An arginine on a loop, just past an alanine-rich helix, was the most distinctive residue of this site on the HPr-rel-A system PqqD family peptide chaperone from Betaproteobacteria. The binder was an antibody Fv, numbered sequentially along each chain. All structures and binding outcomes here were computed predictions, not experimental measurements.

Target sequence: MPIPPDLMPRRAADLEIRDVPEGFVVYDPARDRLHVLNGSATFVLECCDGATRVDELPALLAAAFRLDANPVAEVDACLERLMTEGLLVDAGASART

Starting design: VH: EVQLVQSGAEVKKPGASVKVSCKASGYIFRLYLMYWVRQAPGQGLEWIGEILPLFGRTNFNEKFKSRATLTVDTSTSTAYLELSSLRSEDTAVYYCARFLPMDYWGQGTLVTVSS VL: DIQMTQSPSSLSASVGDRVTITCKASQNNVIFLAWFQQKPGKAPKGLIYSTYILQSGVPSRFSGSGSGTDFTLTISSLQPEDFATYYCQQLNTNGLTFGQGTKVEIK

The two are predicted to dock like this:
Amino acid sequence: MPIPPDLMPRRAADLEIRDVPEGFVVYDPARDRLHVLNGSATFVLECCDGATRVDELPALLAAAFRLDANPVAEVDACLERLMTEGLLVDAGASART
Amino acid sequence: EVQLVQSGAEVKKPGASVKVSCKASGYIFRLYLMYWVRQAPGQGLEWIGEILPLFGRTNFNEKFKSRATLTVDTSTSTAYLELSSLRSEDTAVYYCARFLPMDYWGQGTLVTVSS
Amino acid sequence: DIQMTQSPSSLSASVGDRVTITCKASQNNVIFLAWFQQKPGKAPKGLIYSTYILQSGVPSRFSGSGSGTDFTLTISSLQPEDFATYYCQQLNTNGLTFGQGTKVEIK
Repeated sequence: MPIPPDLMPRRAADLEIRDVPEGFVVYDPARDRLHVLNGSATFVLECCDGATRVDELPALLAAAFRLDANPVAEVDACLERLMTEGLLVDAGASART
Repeated sequence: EVQLVQSGAEVKKPGASVKVSCKASGYIFRLYLMYWVRQAPGQGLEWIGEILPLFGRTNFNEKFKSRATLTVDTSTSTAYLELSSLRSEDTAVYYCARFLPMDYWGQGTLVTVSS
Repeated sequence: DIQMTQSPSSLSASVGDRVTITCKASQNNVIFLAWFQQKPGKAPKGLIYSTYILQSGVPSRFSGSGSGTDFTLTISSLQPEDFATYYCQQLNTNGLTFGQGTKVEIK
């Protein structure tokens, strides 16, 4: 299912992120769940502030991590997983009601 | 709140080295590139290099590659620029900065190189 | 290495004028383009990032546009606090490059 390129996803409320040797641990208090993310997934999560478009994220990640290619497919897969796990929400849908 | 606090002004003689510190707070230090930029009096902004603390990976402006060293201490969330073999044209204000996704700048460190 | 050439190098303008500053890249490999304002004795301050996006707290009279090799910062109605030097900044896979700056002075 393609993610709309103009969607502006937002981090779920009150996520706690801890920097550990092999990556990042994200605690989701609303769901009482722990997640382990790598650096690039954590960066994507941090960029999702409700005001950053999905189609801007690949260039941001490429710039921040010095990637040789535009990581569109990788970011899409990352976003789908983060949304499925409830770490990202569609702020536009919530804000309309 | 993101803050970058730099060490104080330095006066050096030609041929010496200088080490400028930049203590970061208010964000996940290892996740974001730290940039170093300088500005000579009356001149524009000049990129020196950057370090990604997560991997310790550095990248430099070719002009500085042989004289500049970038390091981090993740336990104190502090980045360091060391510039060796100083010359009078190295007199400048040196900034640390984070640019992505948005910018935060240190207050600047004046390094004066004079005989 | 990529070069970023700003035009003009300086300009004189009056309060209320529309000001346009351009930044041209020598190569078509810019990943990220930003604009900064700097006043004497101060660190630069971000205005625009990702070509179009206004930084928080920046007045709406500032706008950015462009793509490829040609980028523009526009101030729709110049205010007294806007007299400063403006820099474009690009990031690509090789590094970071600033334009040489554009000084905006009172006429």

At the outset, that arginine, target R66, formed a salt bridge with heavy E50, while heavy L31 lay against target F24, G39, T42 and F43. Each variant was compared with the parent, the best design up to that point.

The first variant, heavy R30H/E50Y/L52I, replaced the salt-bridge partners of target D19 and R66 and a leucine resting on target F65. It was far less likely to bind, by the model. No reliable pose emerged, plausibly because two charge pairs were removed at once.

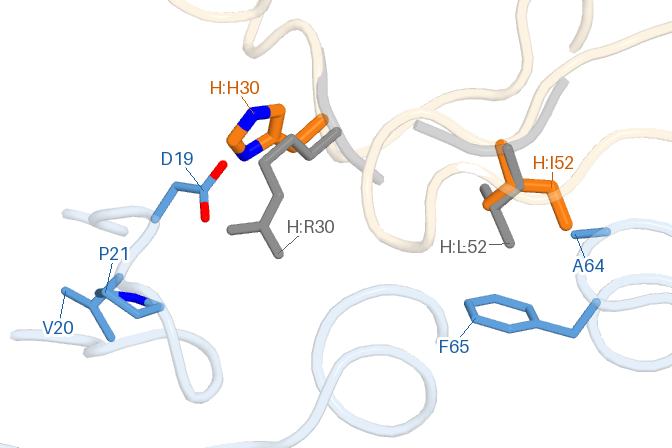
Heavy R30H/L52I laid onto the parent's pose near target D19 and F65, with old side chains gray, new ones orange and target residues blue. Throughout, dashed lines are the polar contacts of just the one model drawn; some don't hold up in repeat predictions, and the text doesn't count them.

Heavy L33I/L100Y with light F32L altered residues lying on target A64, A63/A64 and L60, respectively. This variant ranked worse. Heavy I33 only grazed the alanines and heavy Y100 shifted to target L60, so a looser fit over the alanines may have outweighed a new hydrogen bond from light S50 to target E56.

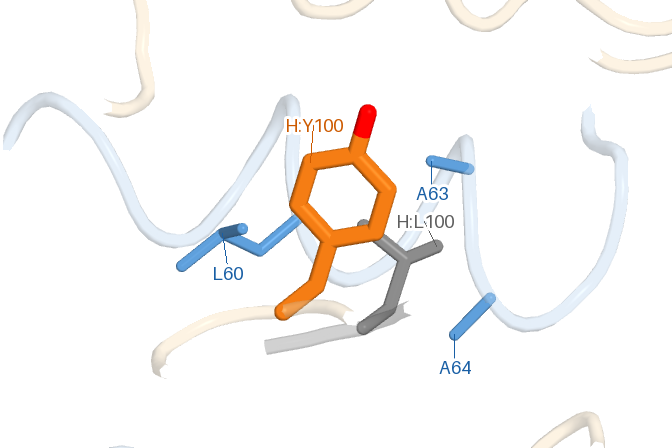
Heavy L100Y beside target L60, A63 and A64.

Heavy R30K/L33F changed the partner of target D19 and the leucine on target A64. The pair came out ahead in the prediction and became the parent. Lysine kept the salt bridge, phenylalanine lay against target R66, and heavy Y35 replaced light T93 in hydrogen bonding to that arginine. Aromatic rings pair well with arginine, a possible source of the gain.

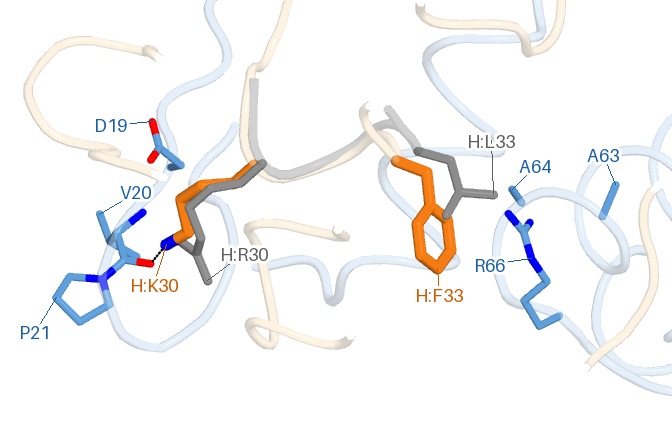
Heavy R30K/L33F near target D19, A64 and R66.

In heavy K30V/L54Q/N59Q, the original residues paired with target D19, covered F24 and brushed R66, respectively. The prediction put this variant far behind. Valine still touched D19 but could not balance its charge, and glutamine placed a polar group against F24; either could have been costly.

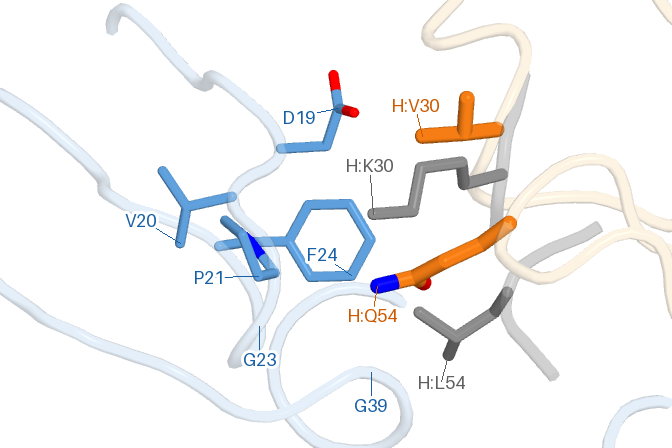
Heavy K30V/L54Q near target D19 and F24.

Heavy I28L with light T93V changed an isoleucine touching target I17, F24 and E46 and a threonine touching target D68. This was predicted to be advantageous, and both mutations were carried forward. Both positions kept their neighbours, while heavy Y32 regained a hydrogen bond to target E46 seen in the starting design, perhaps through a small adjustment in packing.

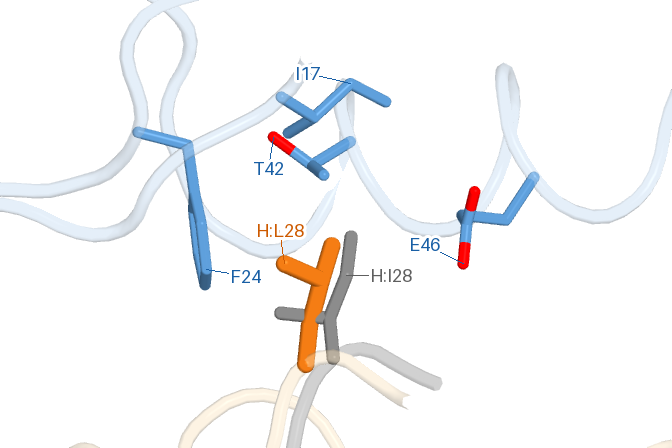
Heavy I28L among target I17, F24 and E46.

Heavy L31R/F33Y replaced the leucine on the target F24/F43 patch and the ring on target A64 and R66. The variant ranked much worse and had no dependable pose. A long, charged side chain probably suited that largely nonpolar patch poorly, though the added hydroxyl may also have mattered.

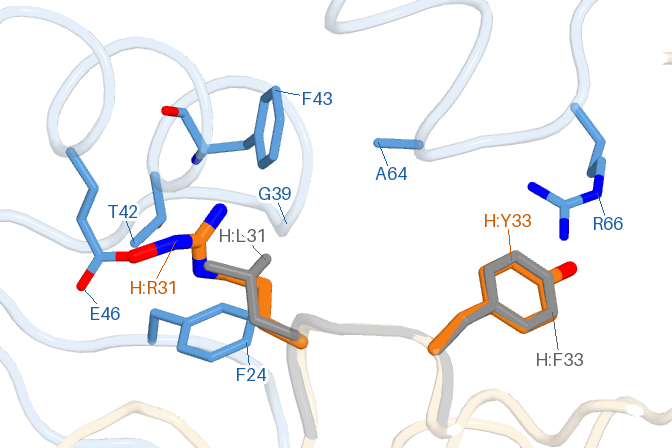
Heavy L31R/F33Y near target F24, F43 and R66.

Heavy L31D/R57W changed the same leucine, plus an arginine hydrogen bonded to the backbone of target F65. Predicted binding became far less likely, again without a trustworthy pose. With both charges failing at heavy 31, albeit alongside other mutations, the patch appeared to need a hydrophobic partner.

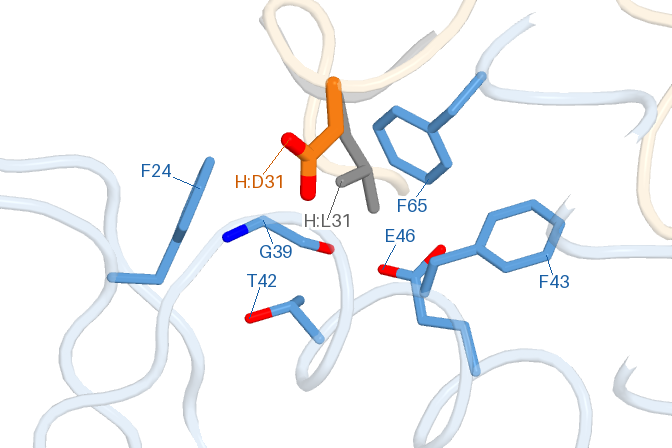
Heavy L31D near target F24, G39, T42 and F43.

Light I31H/F32L/Y49H involved residues lying along the target helix, on A62/A63, A63 and L60, respectively. It fell well behind the parent in the prediction. The leucine reached target A59, L60 and A63, but both histidines made only glancing contact, suggesting that they covered this nonpolar surface poorly.

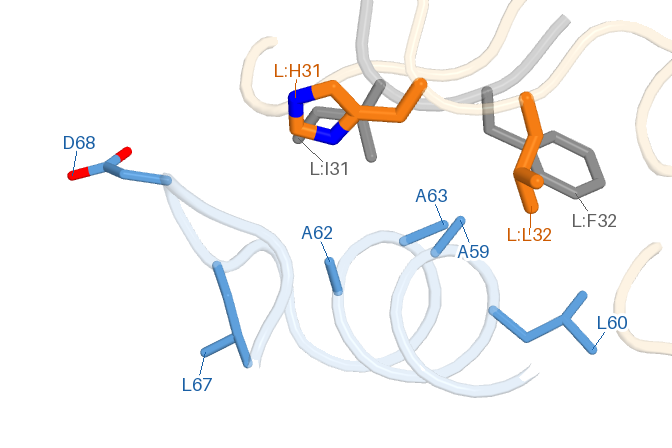
Light I31H/F32L along target A59, L60, A62 and A63.

Heavy Y32F with light Y49E changed two tyrosines: the first touched target F43 and hydrogen bonded to E46, and the second rested on target L60. The combination was predicted to be severely damaging. No convincing pose remained to explain it, although a glutamate would be poorly matched to L60 and the nearby target E56.

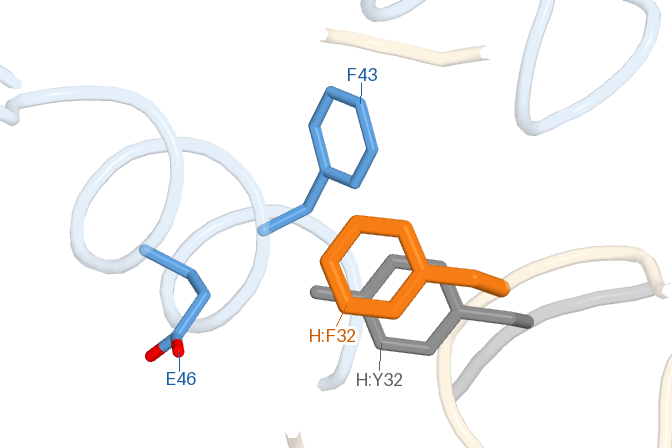
Heavy Y32F beside target F43 and E46.

Heavy Y32F was next combined with heavy L100F, at the leucine on target A63/A64, and light G95W, at a glycine grazing target R66. This variant ranked far worse. Both phenylalanines kept their packing partners, but hydrogen bonds from heavy 32 to target E46 and heavy Y35 to target R66 disappeared. Tryptophan added bulk with little contact, possibly crowding the arginine's surroundings.

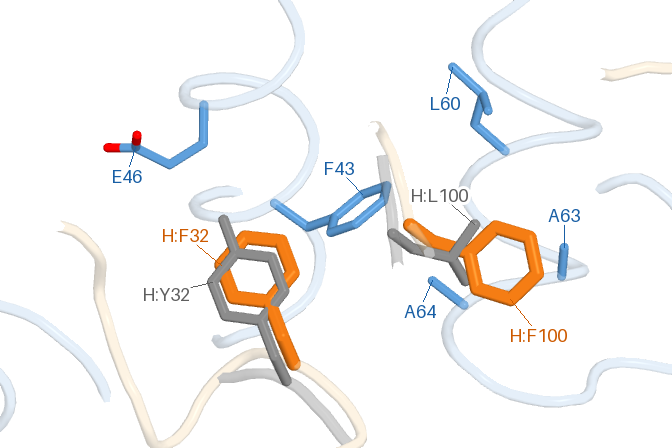
Heavy L100F/Y32F near target F43, E46, A63 and A64.

Heavy R57S with light G95A changed the arginine bonded to the target F65 backbone and that same glycine. The mutations were predicted to be tolerated, ranking about level with the parent, which was retained. Heavy S57 and L52 lost touch with F65, and heavy Y35 lost its bond to target R66. New backbone hydrogen bonds from light A95 and N92 to R66 may have compensated.

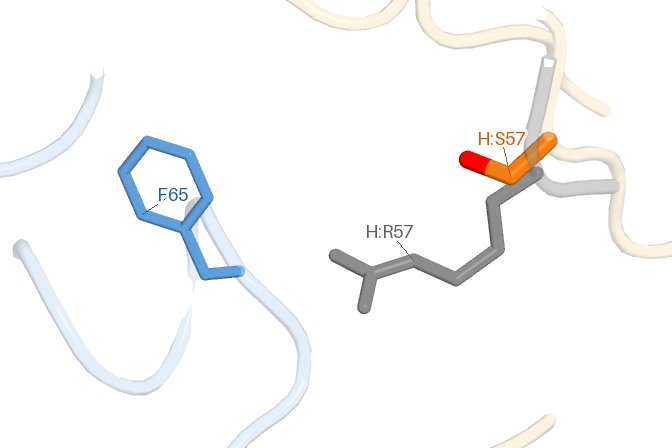
Heavy R57S beside target F65.

Heavy N59A/L100W replaced an asparagine at the fringe of target R66 and the leucine over target A63/A64. By the model, binding was much less likely. Neither new residue held a steady contact, and heavy Y32 lost its bond to target E46. All three aromatics tried at heavy 100 had now appeared in losing variants, hinting that leucine fitted the alanines better.

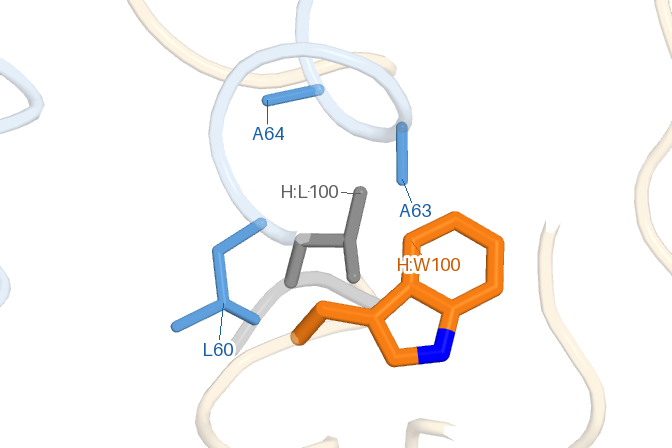
Heavy L100W near target L60, A63 and A64.

Heavy R57Y/N59L with light L91A changed the partner of the target F65 backbone and two residues skimming target R66. The result was a much worse ranking. Tyrosine found no stable contact, and heavy F33 came off R66. Since losing heavy R57 had been tolerated alongside light G95A, disturbed packing around R66 may have mattered more.

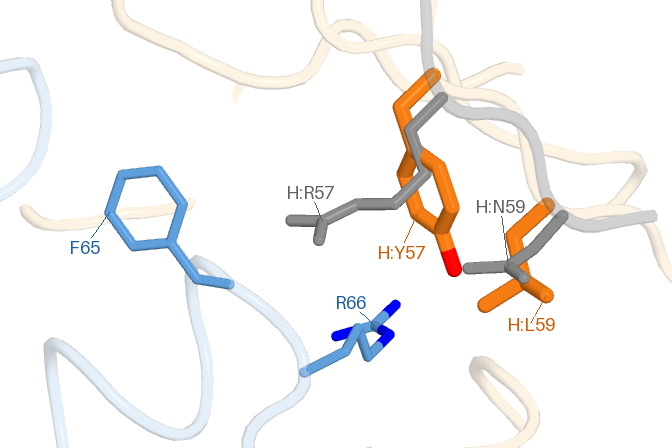
Heavy R57Y/N59L near target F65 and R66.

Heavy M102D with light I53L/L91V altered a methionine with no steady target contact, an isoleucine on target E56 and a leucine brushing target A63 and R66. The variant came out far behind in the prediction. Its pose changed, leaving light L53 out of contact and light V91 grazing target R18. The new charge might have unsettled heavy CDR3, but the contacts did not establish a cause.

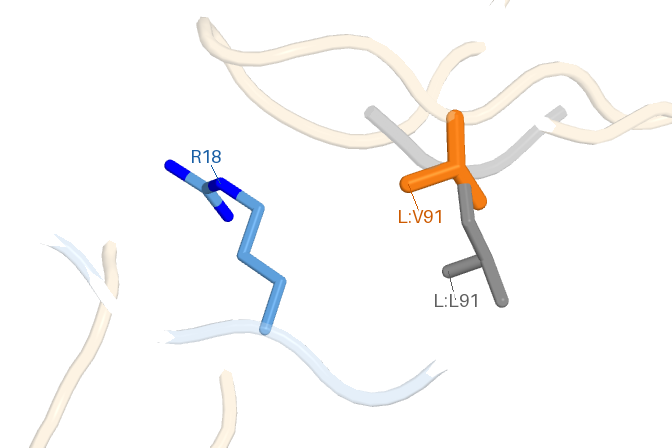
Light L91V near target R18, with the parent laid onto the new pose.

Heavy F33Y/L54Y with light V93K replaced residues on target A64/R66, F24 and D68, respectively. This design was less likely to bind, by the model. Heavy Y54 left F24 to hydrogen bond with the backbone of target E22 and G23, and the lysine formed no salt bridge with D68. Heavy L52 and R57 also let go of target F65, so the new polar bonds apparently did not repay the losses.

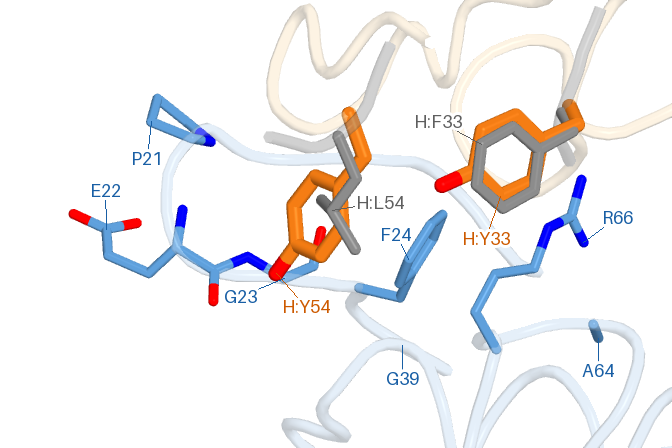
Heavy L54Y/F33Y near target E22, G23, F24 and R66.

Heavy P101K with light F32W/G95S changed a proline that had no steady contact in the parent, a ring on target A63 and the glycine beside target R66. The variant ranked better and became the parent. Lysine formed a salt bridge with target D49 and hydrogen bonds to T52 and the A51 backbone. Tryptophan spanned target A59, L60 and A63, light S95 and N92 bonded to R66 through backbone atoms, and light Y49 moved from target L60 to bond with E56. Together these probably outweighed the hydrogen bonds lost by heavy Y32 and Y35.

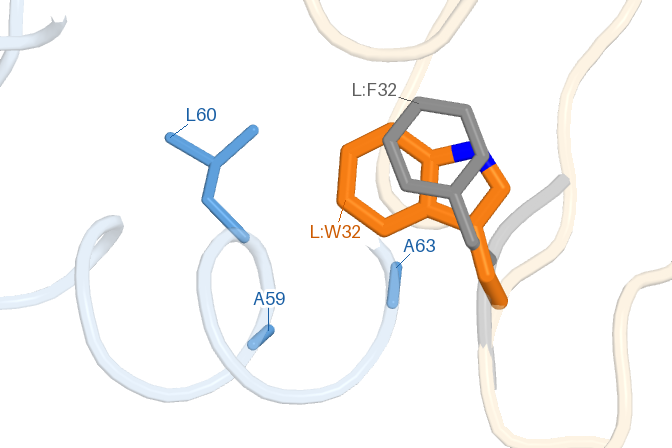
Light F32W against target A59, L60 and A63.

This was the best design overall, carrying heavy I28L/R30K/L33F/P101K and light F32W/T93V/G95S. It ranked far better than the start, with a confidently predicted interface.

Final design: VH: EVQLVQSGAEVKKPGASVKVSCKASGYLFKLYFMYWVRQAPGQGLEWIGEILPLFGRTNFNEKFKSRATLTVDTSTSTAYLELSSLRSEDTAVYYCARFLKMDYWGQGTLVTVSS VL: DIQMTQSPSSLSASVGDRVTITCKASQNNVIWLAWFQQKPGKAPKGLIYSTYILQSGVPSRFSGSGSGTDFTLTISSLQPEDFATYYCQQLNVNSLTFGQGTKVEIK

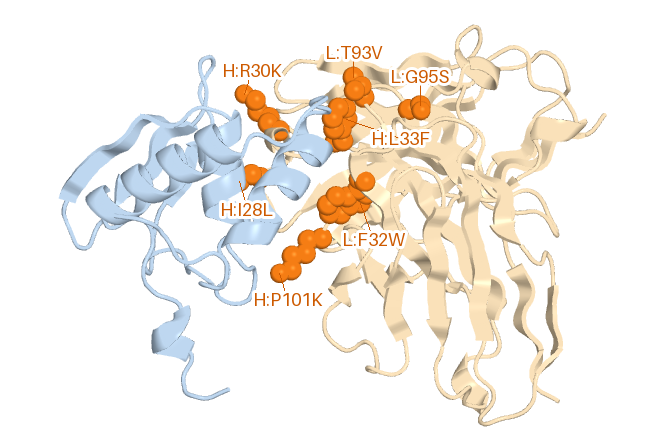
The final complex, with the target pale blue, the binder pale orange and side chains that differ from the start as orange spheres.

Because mutations always came in groups, individual preferences remained inferences. The predictions favored surrounding target R66 with an acid at heavy 50, phenylalanine at heavy 33 and backbone hydrogen bonds from light CDR3, with a small residue at light 95. They favored positive charges at heavy 30 and 101, facing target D19 and D49. The nonpolar surfaces suited leucines at heavy 28, 31 and 54 around target I17, F24 and F43, at heavy 52 on F65 and at heavy 100 on A63/A64, with tyrosine at heavy 32 on F43 and a broad ring at light 32 along the helix. The model disfavored variants that removed the salt bridges, charged heavy 31, put an aromatic at heavy 100, or put smaller side chains at light 32 and 49.